Designing a minibinder against ribonuclease VapC9

The binder covers a mostly helical surface of ribonuclease VapC9 from Sulfuracidifex, where aromatic and aliphatic side chains lie among charged ones. Nothing here has been tested at the bench: the structures and all effects on binding are a model's predictions.

Target sequence: MTERGSLREKEREKEGVLLDTNILLYIYEGFDPFLSILERFDYKPDFFIHSAVVNELTTLKGREKGFSMNARINVAMAYLDKFSNMWKKLDLPCSGKVDNCLIETASKMNFVLMTNDREMKQRALEKGVRVLYVQGKGKIIKSLTPL

Starting design, a 94-residue minibinder: QTDDEVYQGFLGRNRQAIADHLEARREFREALEGAGEEEIKKKRKEYRRARNGARHMLTVAELIIENGIHKDYPERNPELIRRLMEASREALAQ

In silico complex, binder last:
Amino acid sequence: MTERGSLREKEREKEGVLLDTNILLYIYEGFDPFLSILERFDYKPDFFIHSAVVNELTTLKGREKGFSMNARINVAMAYLDKFSNMWKKLDLPCSGKVDNCLIETASKMNFVLMTNDREMKQRALEKGVRVLYVQGKGKIIKSLTPL
Amino acid sequence: QTDDEVYQGFLGRNRQAIADHLEARREFREALEGAGEEEIKKKRKEYRRARNGARHMLTVAELIIENGIHKDYPERNPELIRRLMEASREALAQ
Repeated sequence: MTERGSLREKEREKEGVLLDTNILLYIYEGFDPFLSILERFDYKPDFFIHSAVVNELTTLKGREKGFSMNARINVAMAYLDKFSNMWKKLDLPCSGKVDNCLIETASKMNFVLMTNDREMKQRALEKGVRVLYVQGKGKIIKSLTPL
Repeated sequence: QTDDEVYQGFLGRNRQAIADHLEARREFREALEGAGEEEIKKKRKEYRRARNGARHMLTVAELIIENGIHKDYPERNPELIRRLMEASREALAQ
């Protein structure tokens, strides 16, 4: 194997993973999204959070309904703050549903979309977006698509 | 589910993560003493996974306390969360 061939193969662009709100809400239950993705796959992606998702967390916090939902939202927000060096905020406009903005962003930027929402998974597949999700009590990462 | 039931569920998940880590560690150390190469590799993987789970639950407990996420629960029973954090730190130490 020549060094020239190896260098070209190694220069595969870094993958980006765009995280949906429902994935972040699992952190409280024992799912560590950054660690789990890095351990699960051969590639080391960049992690992205759309500004619409940050705004959605803030909105949900204002509607707090007791311990469970409040803990999920606040742990998600605290996790993002604590690990701020591991992700980048995508400060992009979103004039419609958050779901649409995430799918369009993932498609345009060629990011992998991570979501457990059944309808989003289907719509992402129709747009050719690669999809990761979490399955079962063990919170195992699965892929709907070849990565 | 009431707030107390959800809080007890959190405590239960933390205790279980510690227990799983300790059991997986014990099984891995036993495998090192006499099992074959394939069993050692299997037990090492299970131990690492359980250790990561316990580390994550410690992080969640720290986030709850550091950020005052549920003032009524941490404040009314901070000793239970503090004990879980101490147990998690001890379990993760060599």

All mutations are in the binder, and target residues are identified as such. Each mutant is made from, and compared with, the best design so far, initially the starting design.

1. Asn52, in the binder's second helix, only grazes target Leu35 and Glu39. What does Asn52Arg do? Prediction: The modelled interface is about as good as before, and the mutation is dropped. Arginine could in principle pair with Glu39, but it forms no lasting contact with the target.

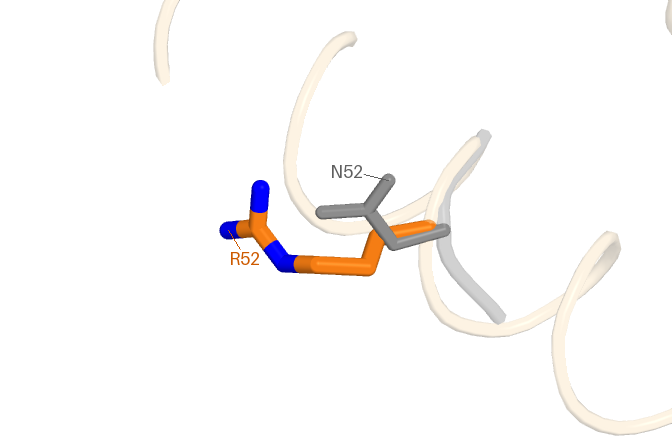
Asn52Arg, with no target residue near enough to draw; close-ups show the old side chain in gray, the new one in orange and target residues in blue. Here and below, any dashes link polar atoms that lie close in one sampled model; the description keeps to bonds found in a majority of the models.

2. Leu63, further along that helix, rests against target Ala78 and Tyr79. How does Leu63Asp fare? Prediction: It is expected to be a far weaker binder and is discarded. The model cannot place it reliably on the target. A short, charged side chain probably loses leucine's nonpolar contact and is costly to bury.

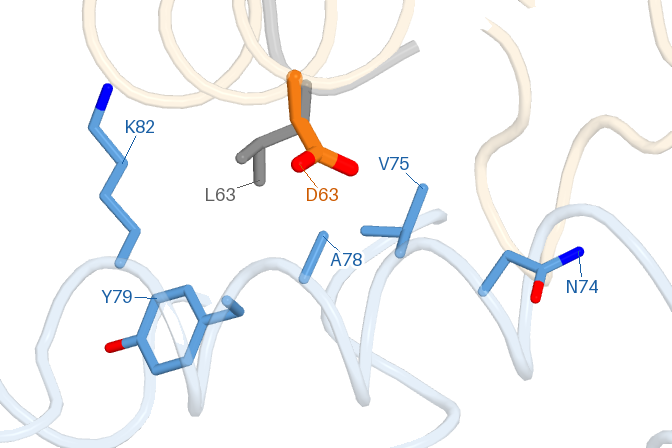
Leu63Asp beside target Val75, Ala78, Tyr79 and Lys82.

3. Leu63Met + Glu66His changes the same leucine and a nearby glutamate that has no regular target partner. What follows? Prediction: The pair is predicted to impair binding and is not kept. The binder's position becomes uncertain. Flexible methionine may fill the space by target Ala78 and Tyr79 less well than branched leucine, although the histidine could also contribute.

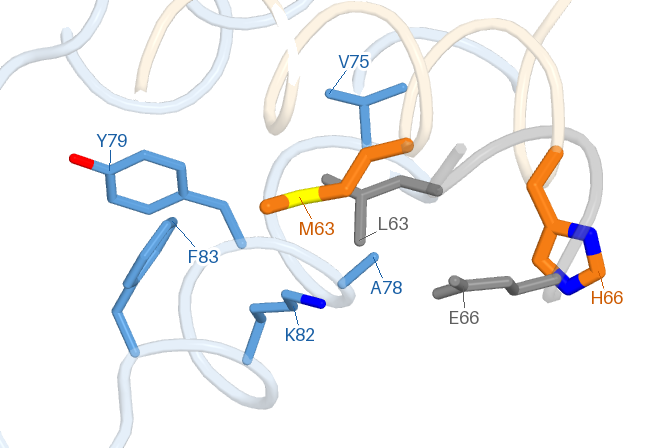
Leu63Met + Glu66His, with target Ala78, Tyr79, Lys82 and Phe83.

4. Ile64, next to Leu63, lightly brushes target Tyr28 and Val75. What is the effect of Leu63Arg + Ile64Val? Prediction: The modelled interface deteriorates sharply, so the starting design stays. No dependable binding arrangement emerges. Arginine brings a charge to a nonpolar patch near target Lys82, and valine shortens the neighboring side chain; their effects cannot be separated.

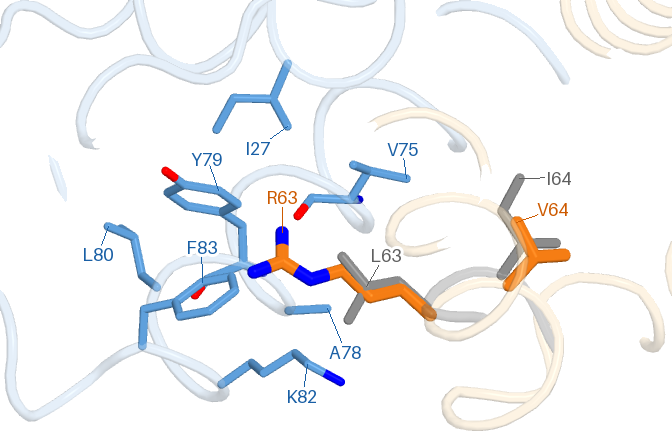
Leu63Arg + Ile64Val, with target Ile27, Val75, Ala78, Tyr79 and Lys82.

5. Glu62 lies in the second helix without consistently touching the target. How does Glu62Leu compare? Prediction: The mutant is about as likely to bind, by the model, and is set aside. Leucine finds no partner either, which suggests that nonpolar surface adds little unless it meets the target.

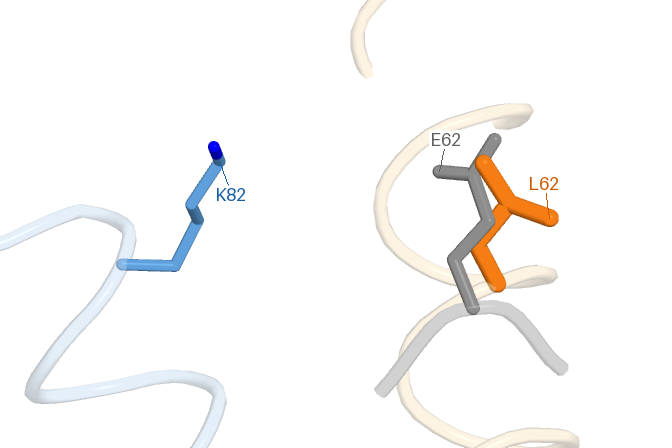
Glu62Leu near target Lys82.

6. Arg13, in the first helix, makes slight contact with target Glu29. What happens with Arg13Met + Leu63Glu, which also replaces the leucine on target Ala78 and Tyr79? Prediction: A weaker binder is expected, and neither mutation is retained. Its placement is uncertain. Plausible causes are the acid on a nonpolar patch and the loss of a positive charge near Glu29.

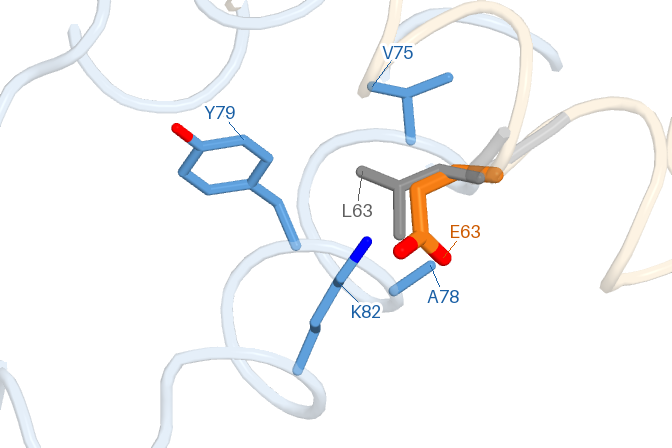
Leu63Glu, one of the pair, with target Val75, Ala78, Tyr79 and Lys82.

7. Phe10, in the first helix, just reaches target Tyr28, while Val60, in the second, just reaches target Ile27. What does Phe10Ser + Val60Ile do? Prediction: Modelled binding is essentially unchanged, and the pair is dropped. Ser10 loses touch with the target, while the larger Ile60 settles against Ile27. A small loss may offset a small gain, or neither may matter much.

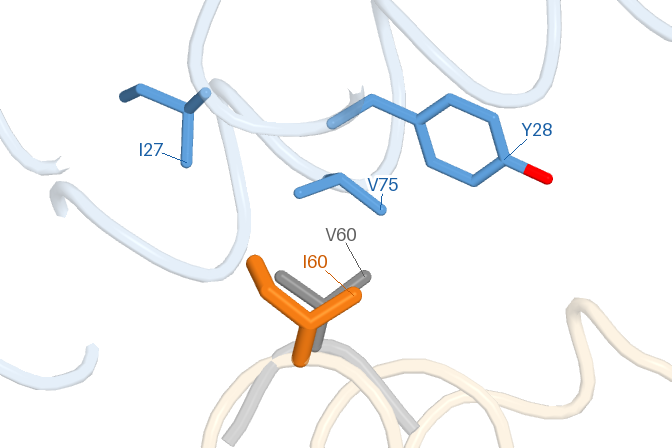
Val60Ile, with target Ile27, Tyr28 and Val75.

8. Leu63Tyr puts an aromatic ring where leucine meets target Ala78 and Tyr79. How does the model respond? Prediction: The mutant is less likely to bind, by the model, and is discarded. It has no well-defined position on the target. A long, flat ring with a hydroxyl presumably fits this spot less well than compact leucine.

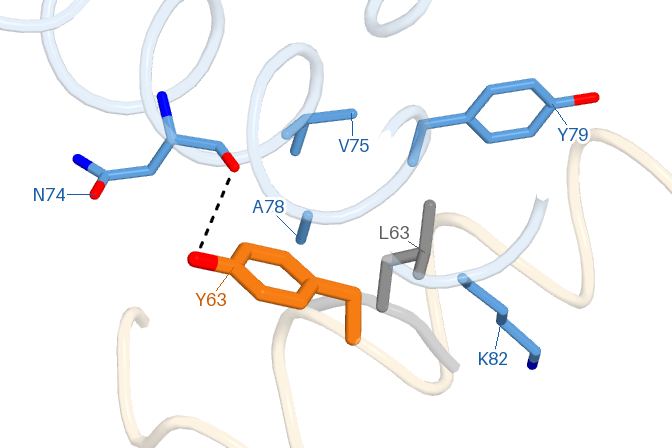
Leu63Tyr beside target Val75, Ala78, Tyr79 and Lys82.

9. Phe10Tyr + Leu63Phe adds a hydroxyl to the ring grazing target Tyr28 and places phenylalanine at the contact with target Ala78 and Tyr79. What results? Prediction: The modelled interface deteriorates, and the pair is not kept. Again the binder cannot be placed with confidence. This hints that position 63 needs the right shape as well as nonpolar character, though Tyr10 may share the blame.

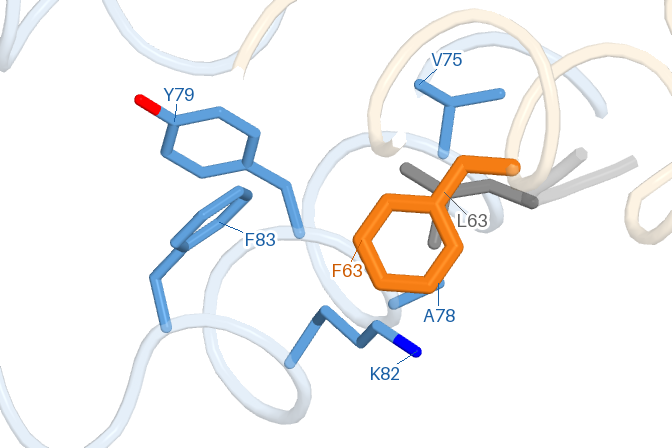
Leu63Phe, with target Ala78, Tyr79, Lys82 and Phe83.

10. What does Leu63Glu do on its own to the contact with target Ala78 and Tyr79? Prediction: It is predicted to impair binding severely and is dropped. With no reliable structure to inspect, the likeliest explanation is again a charge on a nonpolar surface. This mutation alone is enough to account for the setback in mutant 6, although why that pair suffers less is unclear.

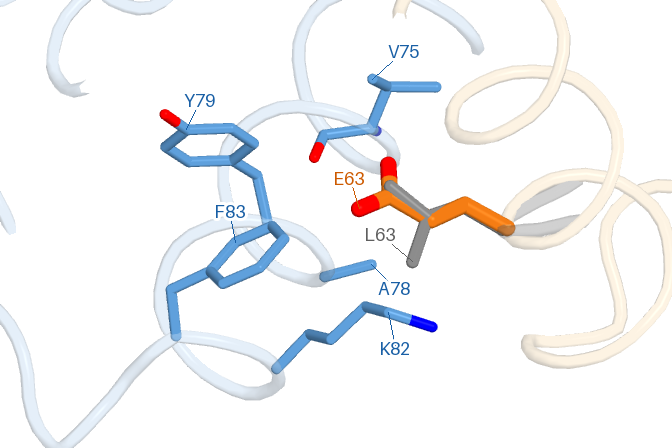
Leu63Glu beside target Val75, Ala78, Tyr79 and Lys82.

11. Val60 is in faint contact with target Ile27, and Glu66 has no regular partner. How does Val60Leu + Glu66Asp fare? Prediction: Expected binding strength stays about level, so the starting design remains. Leu60 lies against target Gly30, Asp32 and Tyr79, while Asp66 stays out of contact. Position 60 seems to accept several aliphatic shapes, and new contacts need not bring a net gain.

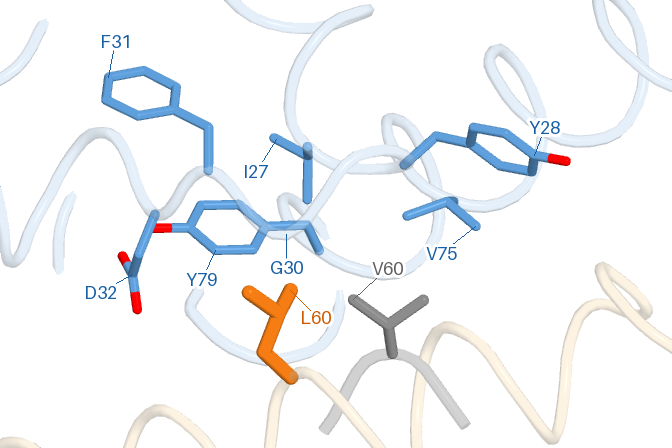
Val60Leu, with target Ile27, Gly30, Asp32 and Tyr79.

12. Gln8 and Ile18 are in the first helix, and neither engages the target. What is the effect of Gln8Met + Ile18Tyr? Prediction: The modelled interface improves greatly, and this becomes the best design so far. Neither new side chain engages the target either, but the binder shifts: His56 gains contact with target Ile27, Thr59 with target Tyr79, and Val60 with target Tyr28. The mutations may alter how the binder's helices sit together, but the contacts do not reveal how, or which mutation matters.

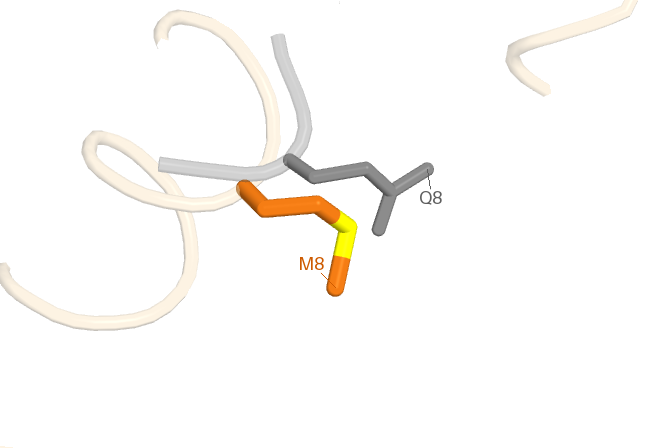
Gln8Met, with no target residue close enough to be drawn.

13. Thr59, in the second helix, now sits against target Tyr79, Lys82 and Phe83. What does Thr59Ile do? Prediction: It is expected to be a weaker binder and is discarded. Isoleucine touches the same residues, but binder His56 loses a hydrogen bond to Tyr79. The extra bulk or the missing hydroxyl may disturb the local fit, even among aromatic neighbors.

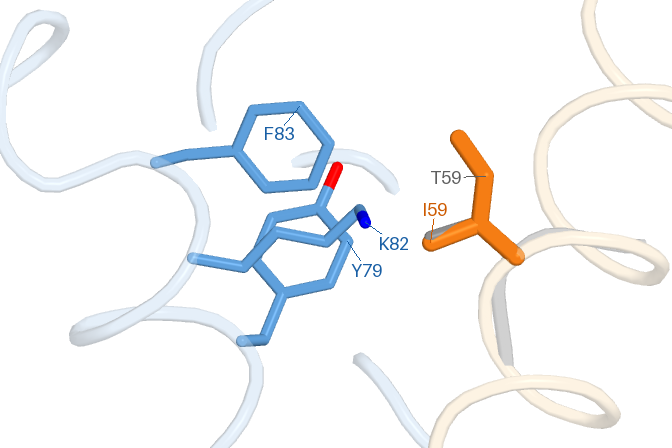
Thr59Ile, with target Tyr79, Lys82 and Phe83.

14. Ala61, also in the second helix, has no lasting target contact. How does Ala61Leu compare? Prediction: It is predicted to improve binding and is carried forward with Met8 and Tyr18. Leu61 has no target partner either, so the contacts leave the gain unexplained. It might fill space within the binder and steady the helix that faces the target.

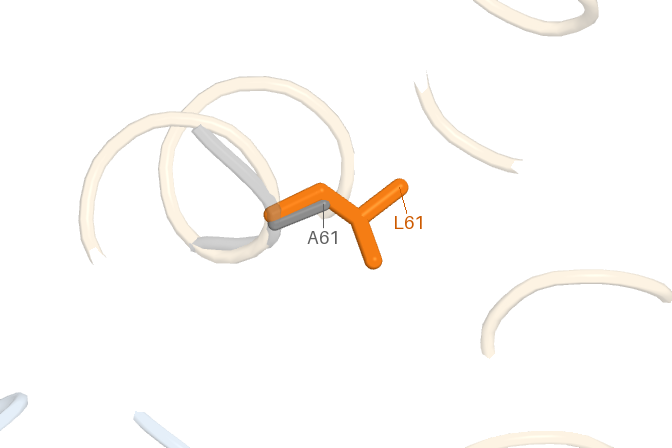
Ala61Leu, with no target residue within drawing range.

15. Thr59Ile + Leu80Glu changes the threonine against target Tyr79, Lys82 and Phe83, plus a fourth-helix leucine that does not engage the target. What follows? Prediction: The mutant is less likely to bind, by the model, and is dropped. Ile59 keeps the same neighbors and Glu80 gains none, while binder Leu63 loses contact with target Lys82, and binder His70 with target Phe67. This agrees with mutant 13, though Glu80 may add an effect of its own.

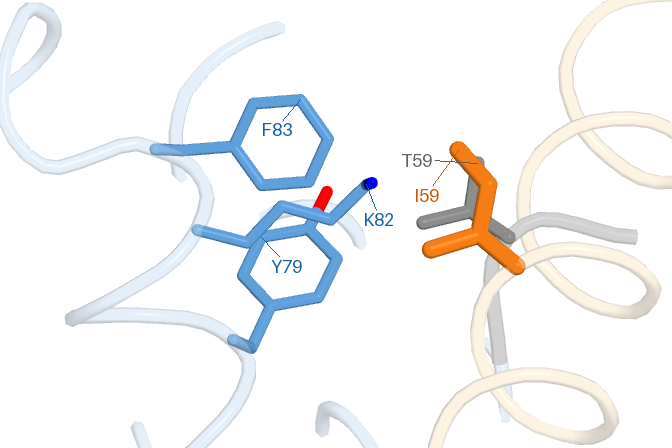
Thr59Ile, one of the pair, with target Tyr79, Lys82 and Phe83.

16. Phe10 now rests on target Tyr28. His70, in a binder loop, hydrogen-bonds to that tyrosine and touches target Phe67. What happens with Phe10Leu + His70Phe? Prediction: The modelled interface deteriorates greatly, and both mutations are discarded. The binder shifts, leaving Leu10 against target Gly30 and Phe70 without a partner. Some contacts form elsewhere, but binder Asn52 loses its hydrogen bond to target Glu39, and binder His56 its bond to the backbone of target Ile27. Phenylalanine cannot reproduce histidine's hydrogen bond, and changing both partners of Tyr28 probably unseats the binder; neither mutation is tested alone.

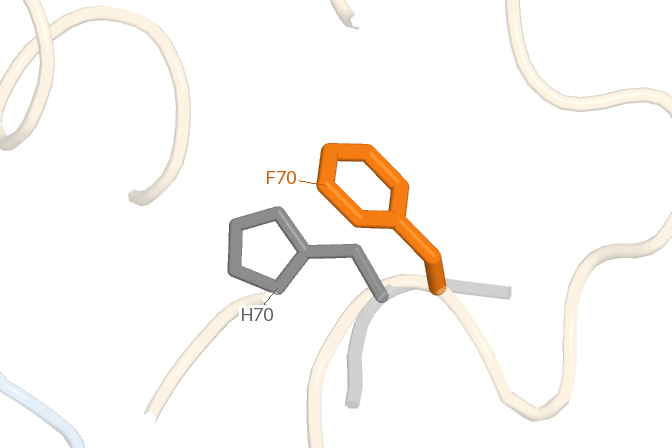
His70Phe, with no target residue near enough to be shown.

17. In the first helix, Tyr7 leans on target Phe67, while Asp20 has no steady partner. What does Tyr7Phe + Asp20Glu do? Prediction: A stronger binder is expected, and the pair joins the best design so far. Phe7 only brushes target Tyr28, and Glu20 just reaches target Lys139. Binder Val6 now meets Phe67 as His70 leaves it, Asn52 settles against target Glu39, and His56 gains a hydrogen bond to the backbone of target Phe31. The benefit may come from this readjustment, with neither mutation clearly responsible.

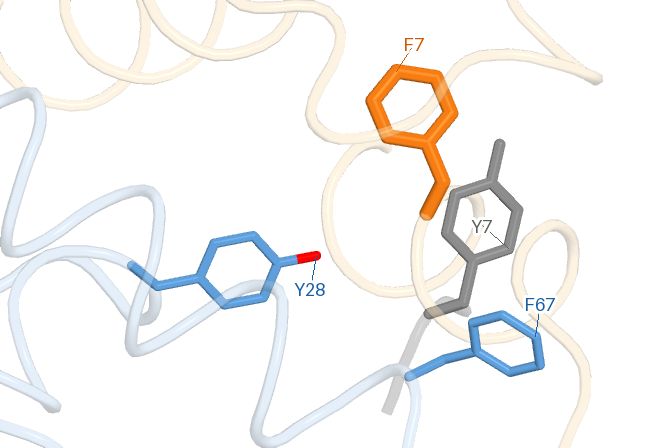
Tyr7Phe, with target Tyr28 and Phe67.

18. Ile69, in the loop beside His70, lies against target Ala71, Asn74 and Val75. How does Ile69Phe fare? Prediction: Modelled binding hardly changes, and isoleucine is retained. The ring keeps Asn74 and Val75 and trades Ala71 for Ala78, suggesting room for either nonpolar shape.

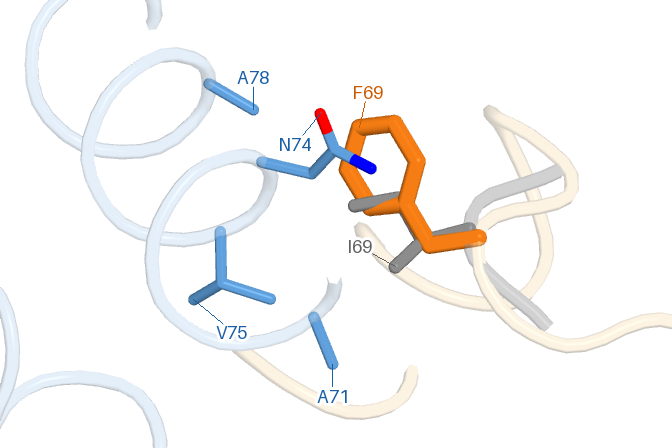
Ile69Phe, with target Ala71, Asn74, Val75 and Ala78.

The best design overall is mutant 17, which carries Tyr7Phe + Gln8Met + Ile18Tyr + Asp20Glu + Ala61Leu. It is predicted to bind far better than the starting design, and its interface is modelled with confidence.

Final sequence: QTDDEVFMGFLGRNRQAYAEHLEARREFREALEGAGEEEIKKKRKEYRRARNGARHMLTVLELIIENGIHKDYPERNPELIRRLMEASREALAQ

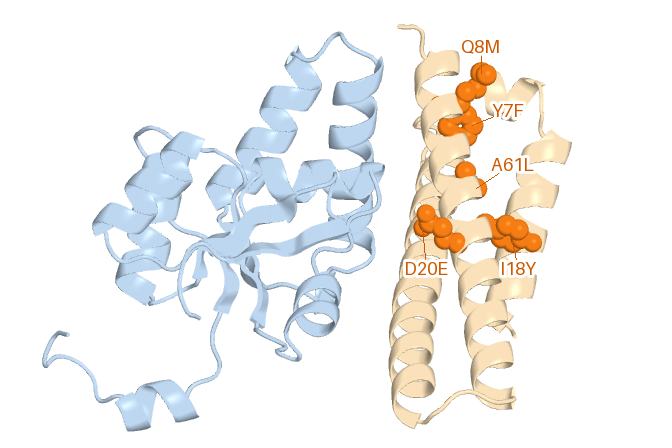
The final complex, with the target in pale blue, the binder in pale orange and the side chains that differ from the start as orange spheres.

What does this target want from a binder? The predictions favor a second helix with aliphatic side chains on the target's nonpolar patch: Leu63 against Ala78, Tyr79 and Lys82, and Val60 and Ile64 against Tyr28 and Val75. Every mutant replacing Leu63 fares worse, those with a charge there generally the most. Positions 60 and 69 appear to tolerate other nonpolar side chains, whereas position 59, by target Lys82 and Phe83, prefers threonine to isoleucine.

Polar groups border this patch in the final model. Binder His56 hydrogen-bonds to the backbone of target Ile27 and Phe31, Asn52 to target Glu39, and His70 to target Tyr28. From the first helix, Phe10 also covers Tyr28, Asp3 and Val6 meet target Phe67, and Arg13 forms a salt bridge with target Glu29.

The predictions thus argue against charges or aromatic rings at position 63, isoleucine at 59, and replacing Phe10 and His70 together. They favor keeping this contact face while exploring the positions around it, since every accepted mutation ends up with little or no direct target contact.